Design review of a minibinder for a Brachyspira methyltransferase

The target is a class I SAM-dependent methyltransferase from Brachyspira, possibly a single domain of it.

Target sequence: MYQTQKFEYFESEIVEKINKELSYETTGKLPANLMTNAERKFVNGIIRTIKPKKILEIGVAAGGGSALILNSIKDFDNSKLYSIDYSKYYFADSTKECGHFVYDHFNNLTNKWELYTGGVAAKFIEKIGGNIDLCILDTMHLLPGEILDFLMVLPFLKKNSYSYIT

Starting design, a 64-residue minibinder: MTYREIIKKVAEVDIDKMTFEEQIDFVKEMIAENAKIDPEPGEMGEEALNAYLSGRKPFLLPLD

Predicted starting complex, target first:
Amino acid sequence: MYQTQKFEYFESEIVEKINKELSYETTGKLPANLMTNAERKFVNGIIRTIKPKKILEIGVAAGGGSALILNSIKDFDNSKLYSIDYSKYYFADSTKECGHFVYDHFNNLTNKWELYTGGVAAKFIEKIGGNIDLCILDTMHLLPGEILDFLMVLPFLKKNSYSYIT
Amino acid sequence: MTYREIIKKVAEVDIDKMTFEEQIDFVKEMIAENAKIDPEPGEMGEEALNAYLSGRKPFLLPLD
């Protein structure tokens, strides 16, 4: 119904830095996340516009999307990211944990981050708690898993919150 | 069911052992259970499922 003003113009240098770090630090065969550069700019625009205090991310992989979000909120007081991934390990390289990109390149931002791995959102959502201002679903799970996760977290989303499903 | 009961049921399912069709059926069942508690979350879930099955684009959904 309501459509909050989409991003119009944001600091593309931050998006380019994240993309450069992802490209350099991945194996070069698969992106660390599957969002396009336009989608990353859009997510950054949403965050910079609505200034959410509590963000839920479902789907982490290497943590490229997590790094984007953490960088977008780094200067906001009382903003925090909670991330969930079904797998404990990065799908493209099982010697690496989910979120390894954040720890390797954005470790100074992890004070604003809680990472939950090894299950569907239903397993963790009660511990994370409600009052979620922004929910981002960015998973590589099989098709119904993403919708299932969305359903399970809906009661924990704050009224007038926003959800972005990729 | 209550939201907590739905959450517990979903947390106990091994979705990796389900076929695609079984997963779709399970999602539809959970949409229906959510709708019994509050129609709006159920409608949002159904819209998200239909969009996804239709080769959908990302969208922003305000909750209200």

All structures and outcomes here come from computation, and none from measurement.

When you put P41Y and P62K into the binder, predicted affinity rises sharply. In the binder's third helix, Y41 keeps the proline's contact with target L154 and reaches P155. On the binder's strand, K62 stays against target Y162, adds Q3 and N160, and forms a backbone hydrogen bond with M1. A broader ring and the backbone NH that proline lacks may both help, but their shares cannot be separated. This variant becomes the best design so far.

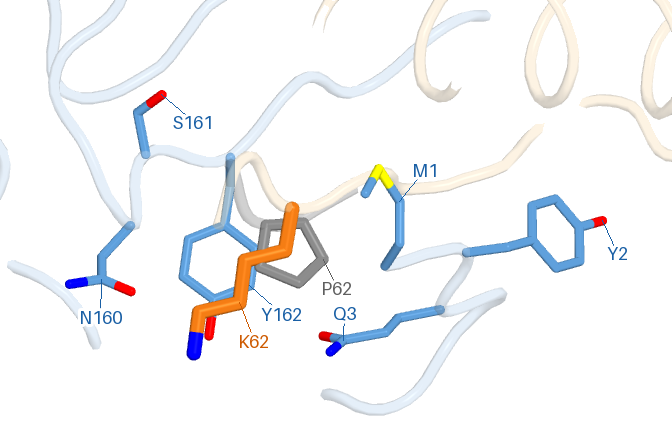
P62K near target M1, Q3, N160 and Y162, with the old side chain gray, the new one orange and target residues blue. Here and below, any dashes link polar atoms that lie close in one sampled model; the text follows the consensus of the predictions, so the two can differ.

For the binder in complex with the target, L60K is predicted to reduce affinity. The strand's L60 lies against target F7, Y162 and Y164 and makes a backbone hydrogen bond with Q3. Lysine gives these up and only grazes S163 and Y164. This aromatic patch probably prefers a hydrophobic partner to a charged one, and leucine stays.

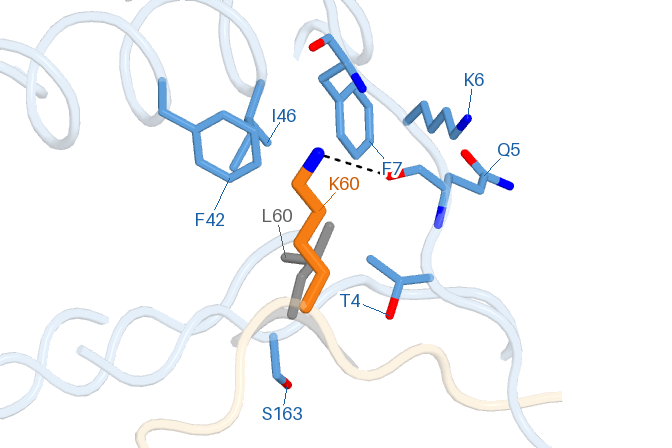
L60K with target residues including F7, F42 and I46.

In the modelling, V10Y with P58L appears to be neutral. Y10, in the first helix, adds target V120 to the valine's contacts with L148 and M152, while L58 meets target E39 and Y164 just as proline does. The backbone bond between binder L60 and target Q3 is lost. The extra bulk brings no net benefit, and neither substitution is kept.

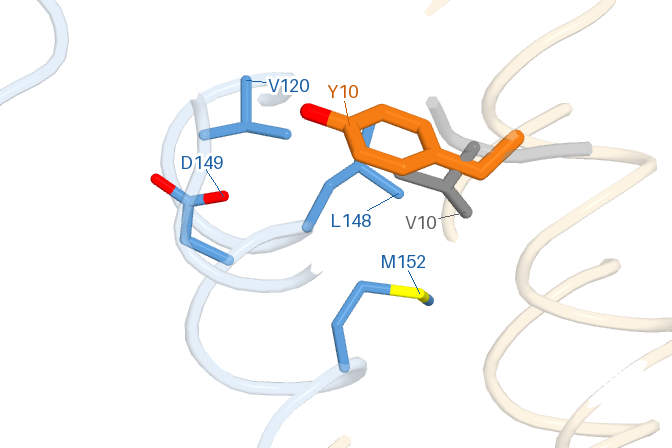
V10Y with target V120, L148, D149 and M152.

If R56Q is introduced, binding is expected to stay about the same. The binder's loop arginine only brushes target Y2, and glutamine finds no lasting partner. There seems to be little to lose here, and the design is left unchanged.

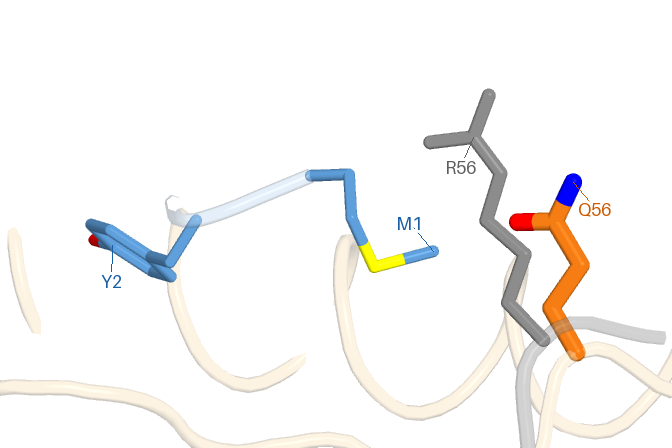
R56Q with target M1 and Y2.

With E43D and L49N in the third helix, predicted affinity falls. Binder position 43 loses a faint contact with target M1, and position 49 is marginal against target I147 before and after. These small shifts explain little. Aspartate and asparagine are poorer helix formers than the residues they replace, so the helix itself may suffer. Both are dropped.

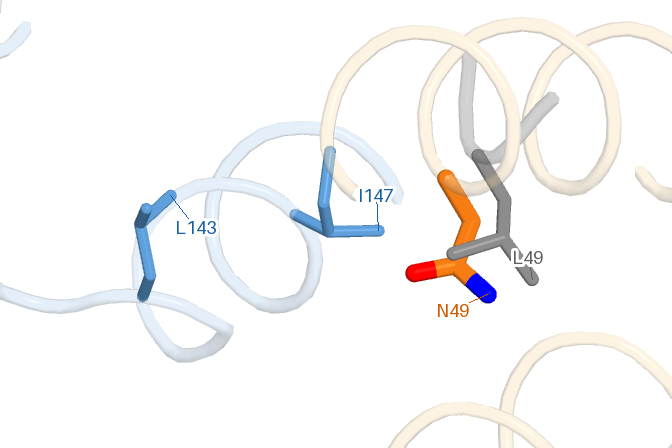
L49N with target L143 and I147.

The L63R variant is computed to be an affinity-reducing change. Near the strand's end, arginine retains the leucine's contact with target L157 and its backbone bonds to N160 and S161, and adds a hydrogen bond to the L157 backbone. However, binder F59 loses target Y2, and binder L60 loses its bond to target Q3. A long, charged side chain may seat the strand less well, so leucine remains.

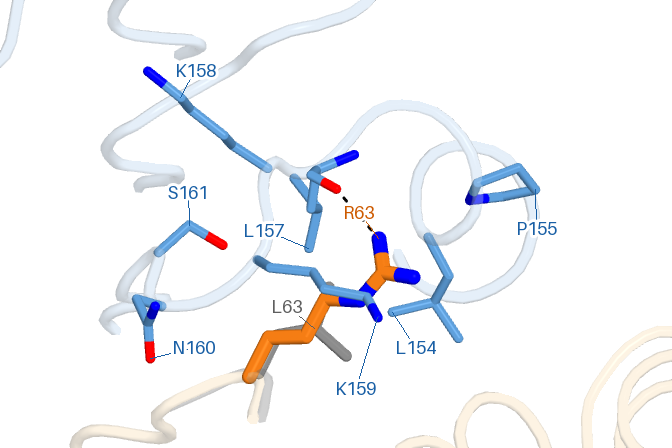
L63R with target L157, K159, N160 and S161.

P58G appears to boost predicted binding. Glycine gives up the proline's contacts with target E39 and Y164 and forms a backbone hydrogen bond with I165. Further away, binder I15 and Q23 engage target G145, and binder Y52 reaches target H141. The earlier leucine at 58 made no such backbone bond, which suggests that glycine's flexibility, beyond the removal of proline, lets the strand pair further. This is now the best design so far.

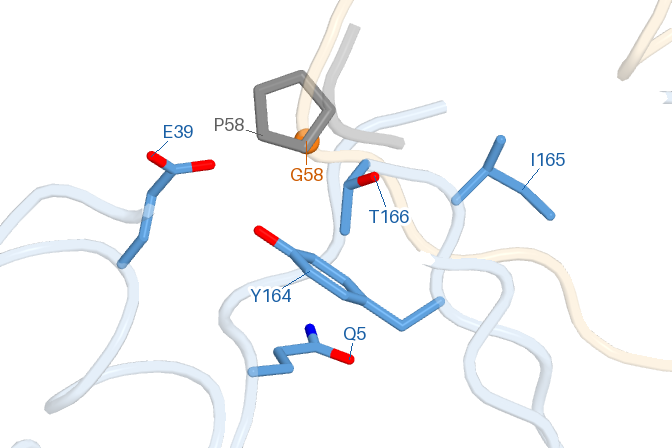
P58G with target E39, Y164, I165 and T166.

If N34Y is introduced, binding is predicted to weaken greatly. In the second helix, the asparagine lightly touches target L151, M152 and L154, whereas tyrosine presses against L151, M152 and P155. Meanwhile binder Y3 loses target F156. The added contact does not explain the loss, though the ring may crowd a spot better suited to a small residue. N34 stays.

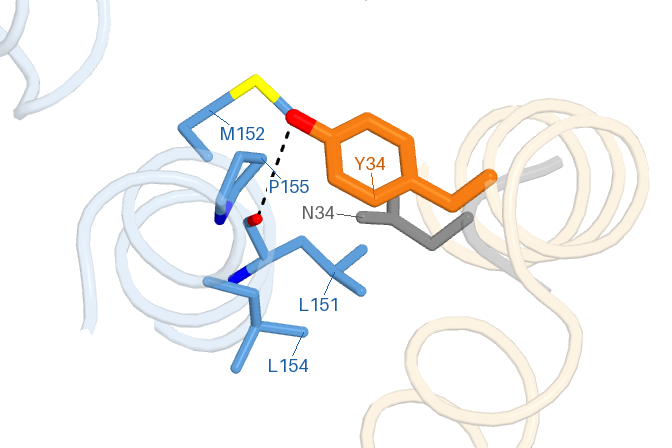
N34Y with target L151, M152, L154 and P155.

When L49R, R56K and D64E go in together, modelled affinity drops. Binder R49 rests against target I147 as leucine does, K56 turns a slight contact with target Y2 into a hydrogen bond, and the terminal E64 trades glancing contacts with target K159 and N160 for a hydrogen bond to Q3. Exposed hydrogen bonds compete with water and may add little, while a charge beside I147 may be costly. No single cause is isolated, and the set is discarded.

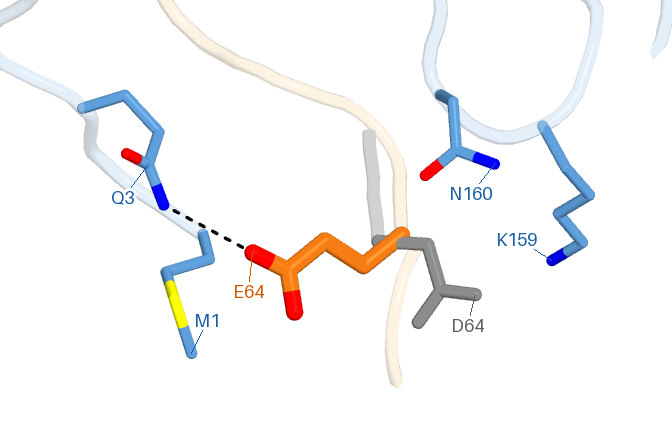
D64E with target M1, Q3, K159 and N160.

Combining G58L, F59M and L63R on the strand is predicted to reduce affinity heavily. L58 touches target E39, Y164 and T166 but loses the glycine's backbone bond to I165. M59 preserves the phenylalanine's hold on target I165 and adds Y2, while R63 adds hydrogen bonds to the backbone of target L154 and L157. The result agrees with the separate tests favoring glycine at 58 and leucine at 63, although the methionine's part is unknown. None is kept.

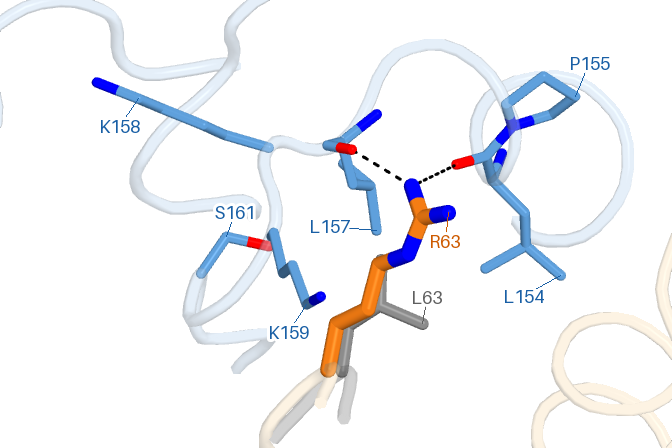
L63R with target L154, L157, K159 and S161.

In the prediction, I15R, Y41F and L61Y together appear to compromise binding. In the binder's first loop, R15 keeps target G145 and L148, and gains a hydrogen bond to the G145 backbone and a salt bridge with D149. F41 meets target L154 and P155 as before. Y61 keeps the strand's backbone bond to target S163 but exchanges F150 for Y2. Losing that hydrophobic contact is a plausible but unproven cost, and all three are set aside.

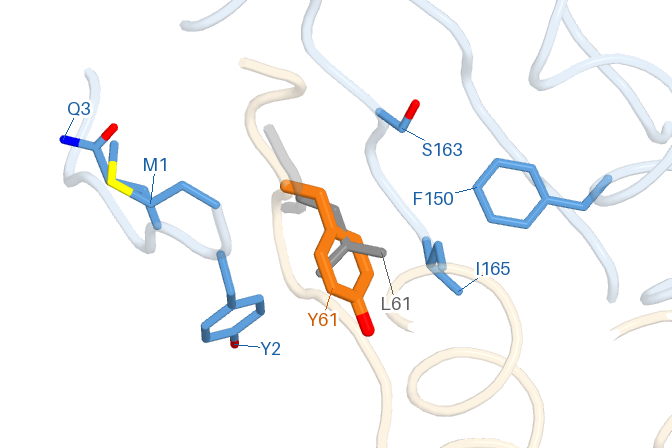
L61Y with target Y2, F150, S163 and I165.

If E40Q, Y41H and Y52F are introduced, predicted binding stays about level. Binder position 40 has no consistent target contact either way, and H41 still covers target L154 and P155. F52 loses the tyrosine's hydrogen bond to the target's L142 backbone but still lies along H141 to P144 and I147. The rings seem to matter more than their hydroxyls. The best design so far is unchanged.

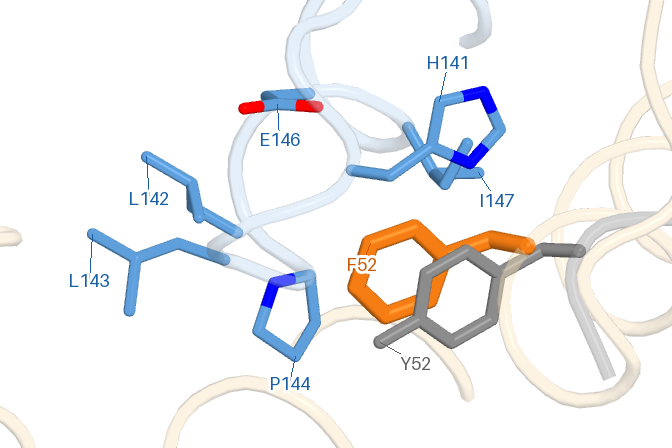
Y52F with target H141, L142, L143, P144 and I147.

When you put F20M into the second helix, computed affinity holds. Both side chains rest against target P144, suggesting that this site accepts a flexible hydrophobic chain as readily as a ring. With nothing gained, F20 remains.

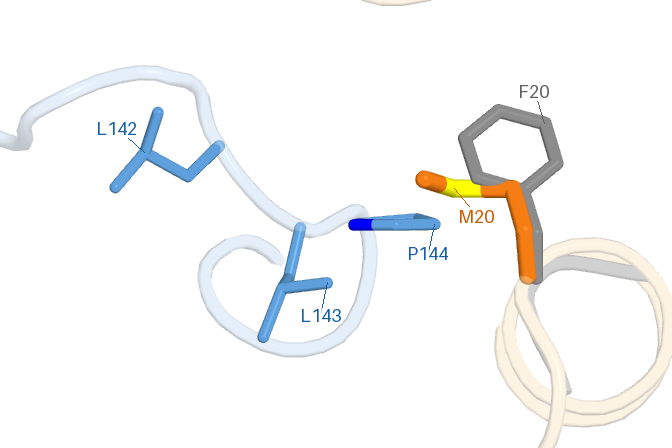
F20M with target L142, L143 and P144.

The variant with I7M, M44G and A48L is predicted to be strongly affinity-reducing. Binder M7 keeps the isoleucine's contacts with target A122 and M152. G44 all but abandons the methionine's contacts with target F150 and L154, while L48 extends from target F150 to I147 and I165. Binder I15 and Q23 also lose target G145. Glycine may leave a gap and loosen the third helix, and leucine may crowd the alanine's site, but neither is tested alone. The set is dropped.

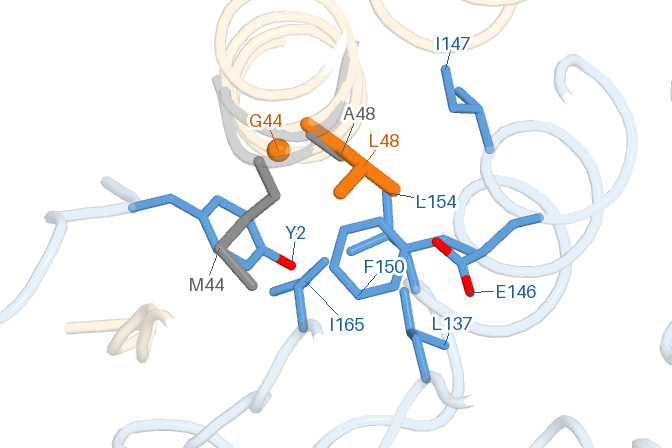
A48L and M44G with target I147, F150, L154 and I165.

Per the modelling, Y3R, I6M and I7L in the first helix appear to boost binding. R3 stays against target P155 and F156 without the tyrosine's hydrogen bond to the M152 backbone, and M6 retains target M152. L7 adds target I125, E126 and F156 to A122 and M152. Leucine branches further from the backbone than isoleucine and may fill this mostly hydrophobic patch better, though the gain belongs to the three together. They are carried forward as the best design so far.

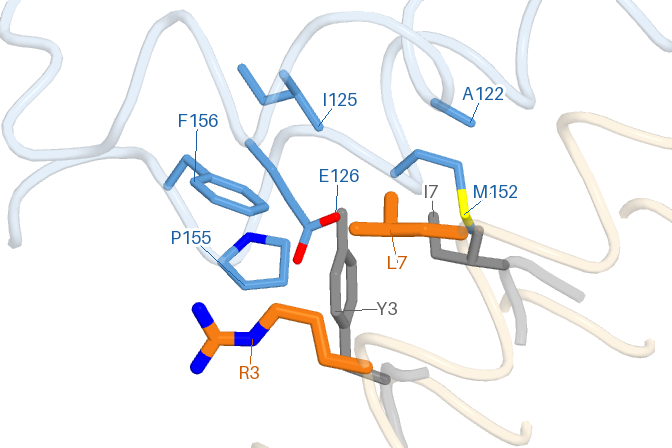
I7L and Y3R with target A122, I125, E126, M152, P155 and F156.

If F59L and D64N are introduced, binding is expected to change little. L59 keeps both the side-chain contact and the backbone bond with target I165, and adds Y2. Binder position 64 stays at the fringe, near target M1 and K159. A ring at 59 seems optional while the strand pairing survives. Neither is adopted.

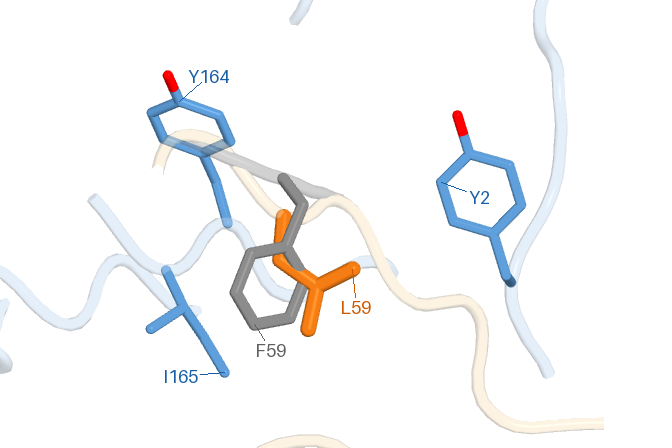
F59L with target Y2, Y164 and I165.

With P39K and D64N in the binder, predicted affinity again holds. Position 39, in the third helix, makes no lasting target contact with either residue, and N64 only skims target K159 and N160. Their peripheral placement probably explains the indifference, and both are left out.

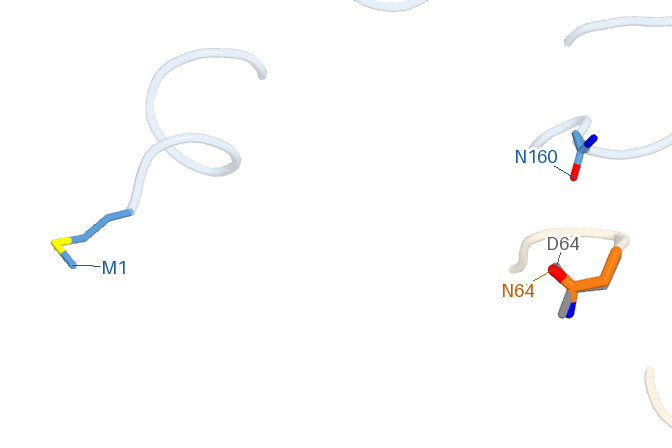
D64N with target M1 and N160.

For the complex, R3N, A11L and K57V together are computed to be affinity-neutral. Binder N3 keeps target P155, loses F156 and hydrogen-bonds to the M152 backbone. L11 adds target K123 to A122, and V57 firms up a loop contact with target T166. Binder V10 loses target L148, among other small losses, so the changes may cancel. They are not retained.

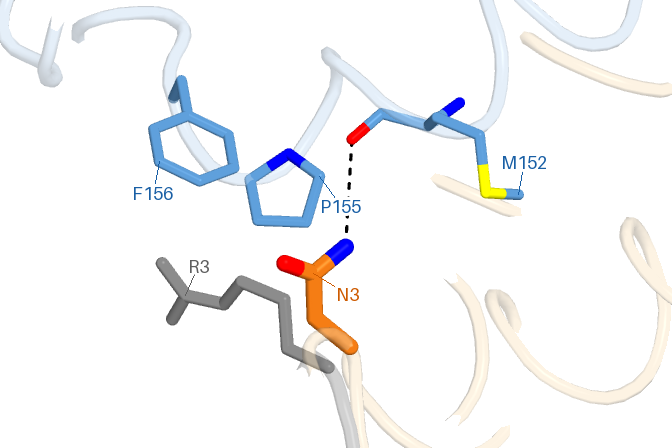
R3N with target M152, P155 and F156.

The best design overall carries Y3R, I6M, I7L, P41Y, P58G and P62K. It is predicted to bind far better than the starting design, with a confidently modelled interface.

Final sequence: MTRREMLKKVAEVDIDKMTFEEQIDFVKEMIAENAKIDPEYGEMGEEALNAYLSGRKGFLLKLD

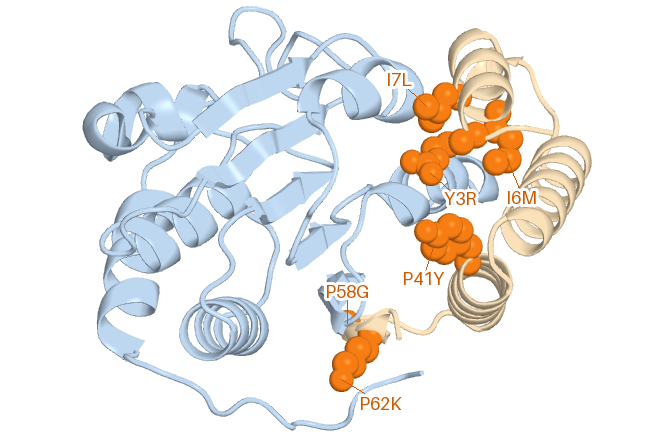
The final complex, with the target pale blue, the binder pale orange and side chains that differ from the start as orange spheres.

The predictions favor a binder that covers the target's hydrophobic stretch from P144 to F156 with helices and pairs a strand with N160 to I165. On the helices, that means aliphatic side chains at binder 6, 7 and 10 around target M152 and A122, hydrophobic residues at 20, 24, 26, 27, 30 and 31 along target P144 to M152, and rings at 41 and 52. Binder M44 and the small A48 are worth keeping against target F150, as is the compact N34 beside target L151. Salt bridges from binder R4 to target E126 and binder D38 to target K159 are present but untested.

On the binder's strand, the predictions favor glycine at 58, a hydrophobic residue at 59, leucines at 60, 61 and 63, and lysine at 62, the last supported only together with Y41. They disfavor a positive charge at 60 or 63 and a bulky ring at 34 and, less certainly, polar residues at 49 or glycine at 44. Binder positions 39, 40, 56 and 64 show little promise, and added contacts or hydrogen bonds alone are a poor guide to predicted affinity.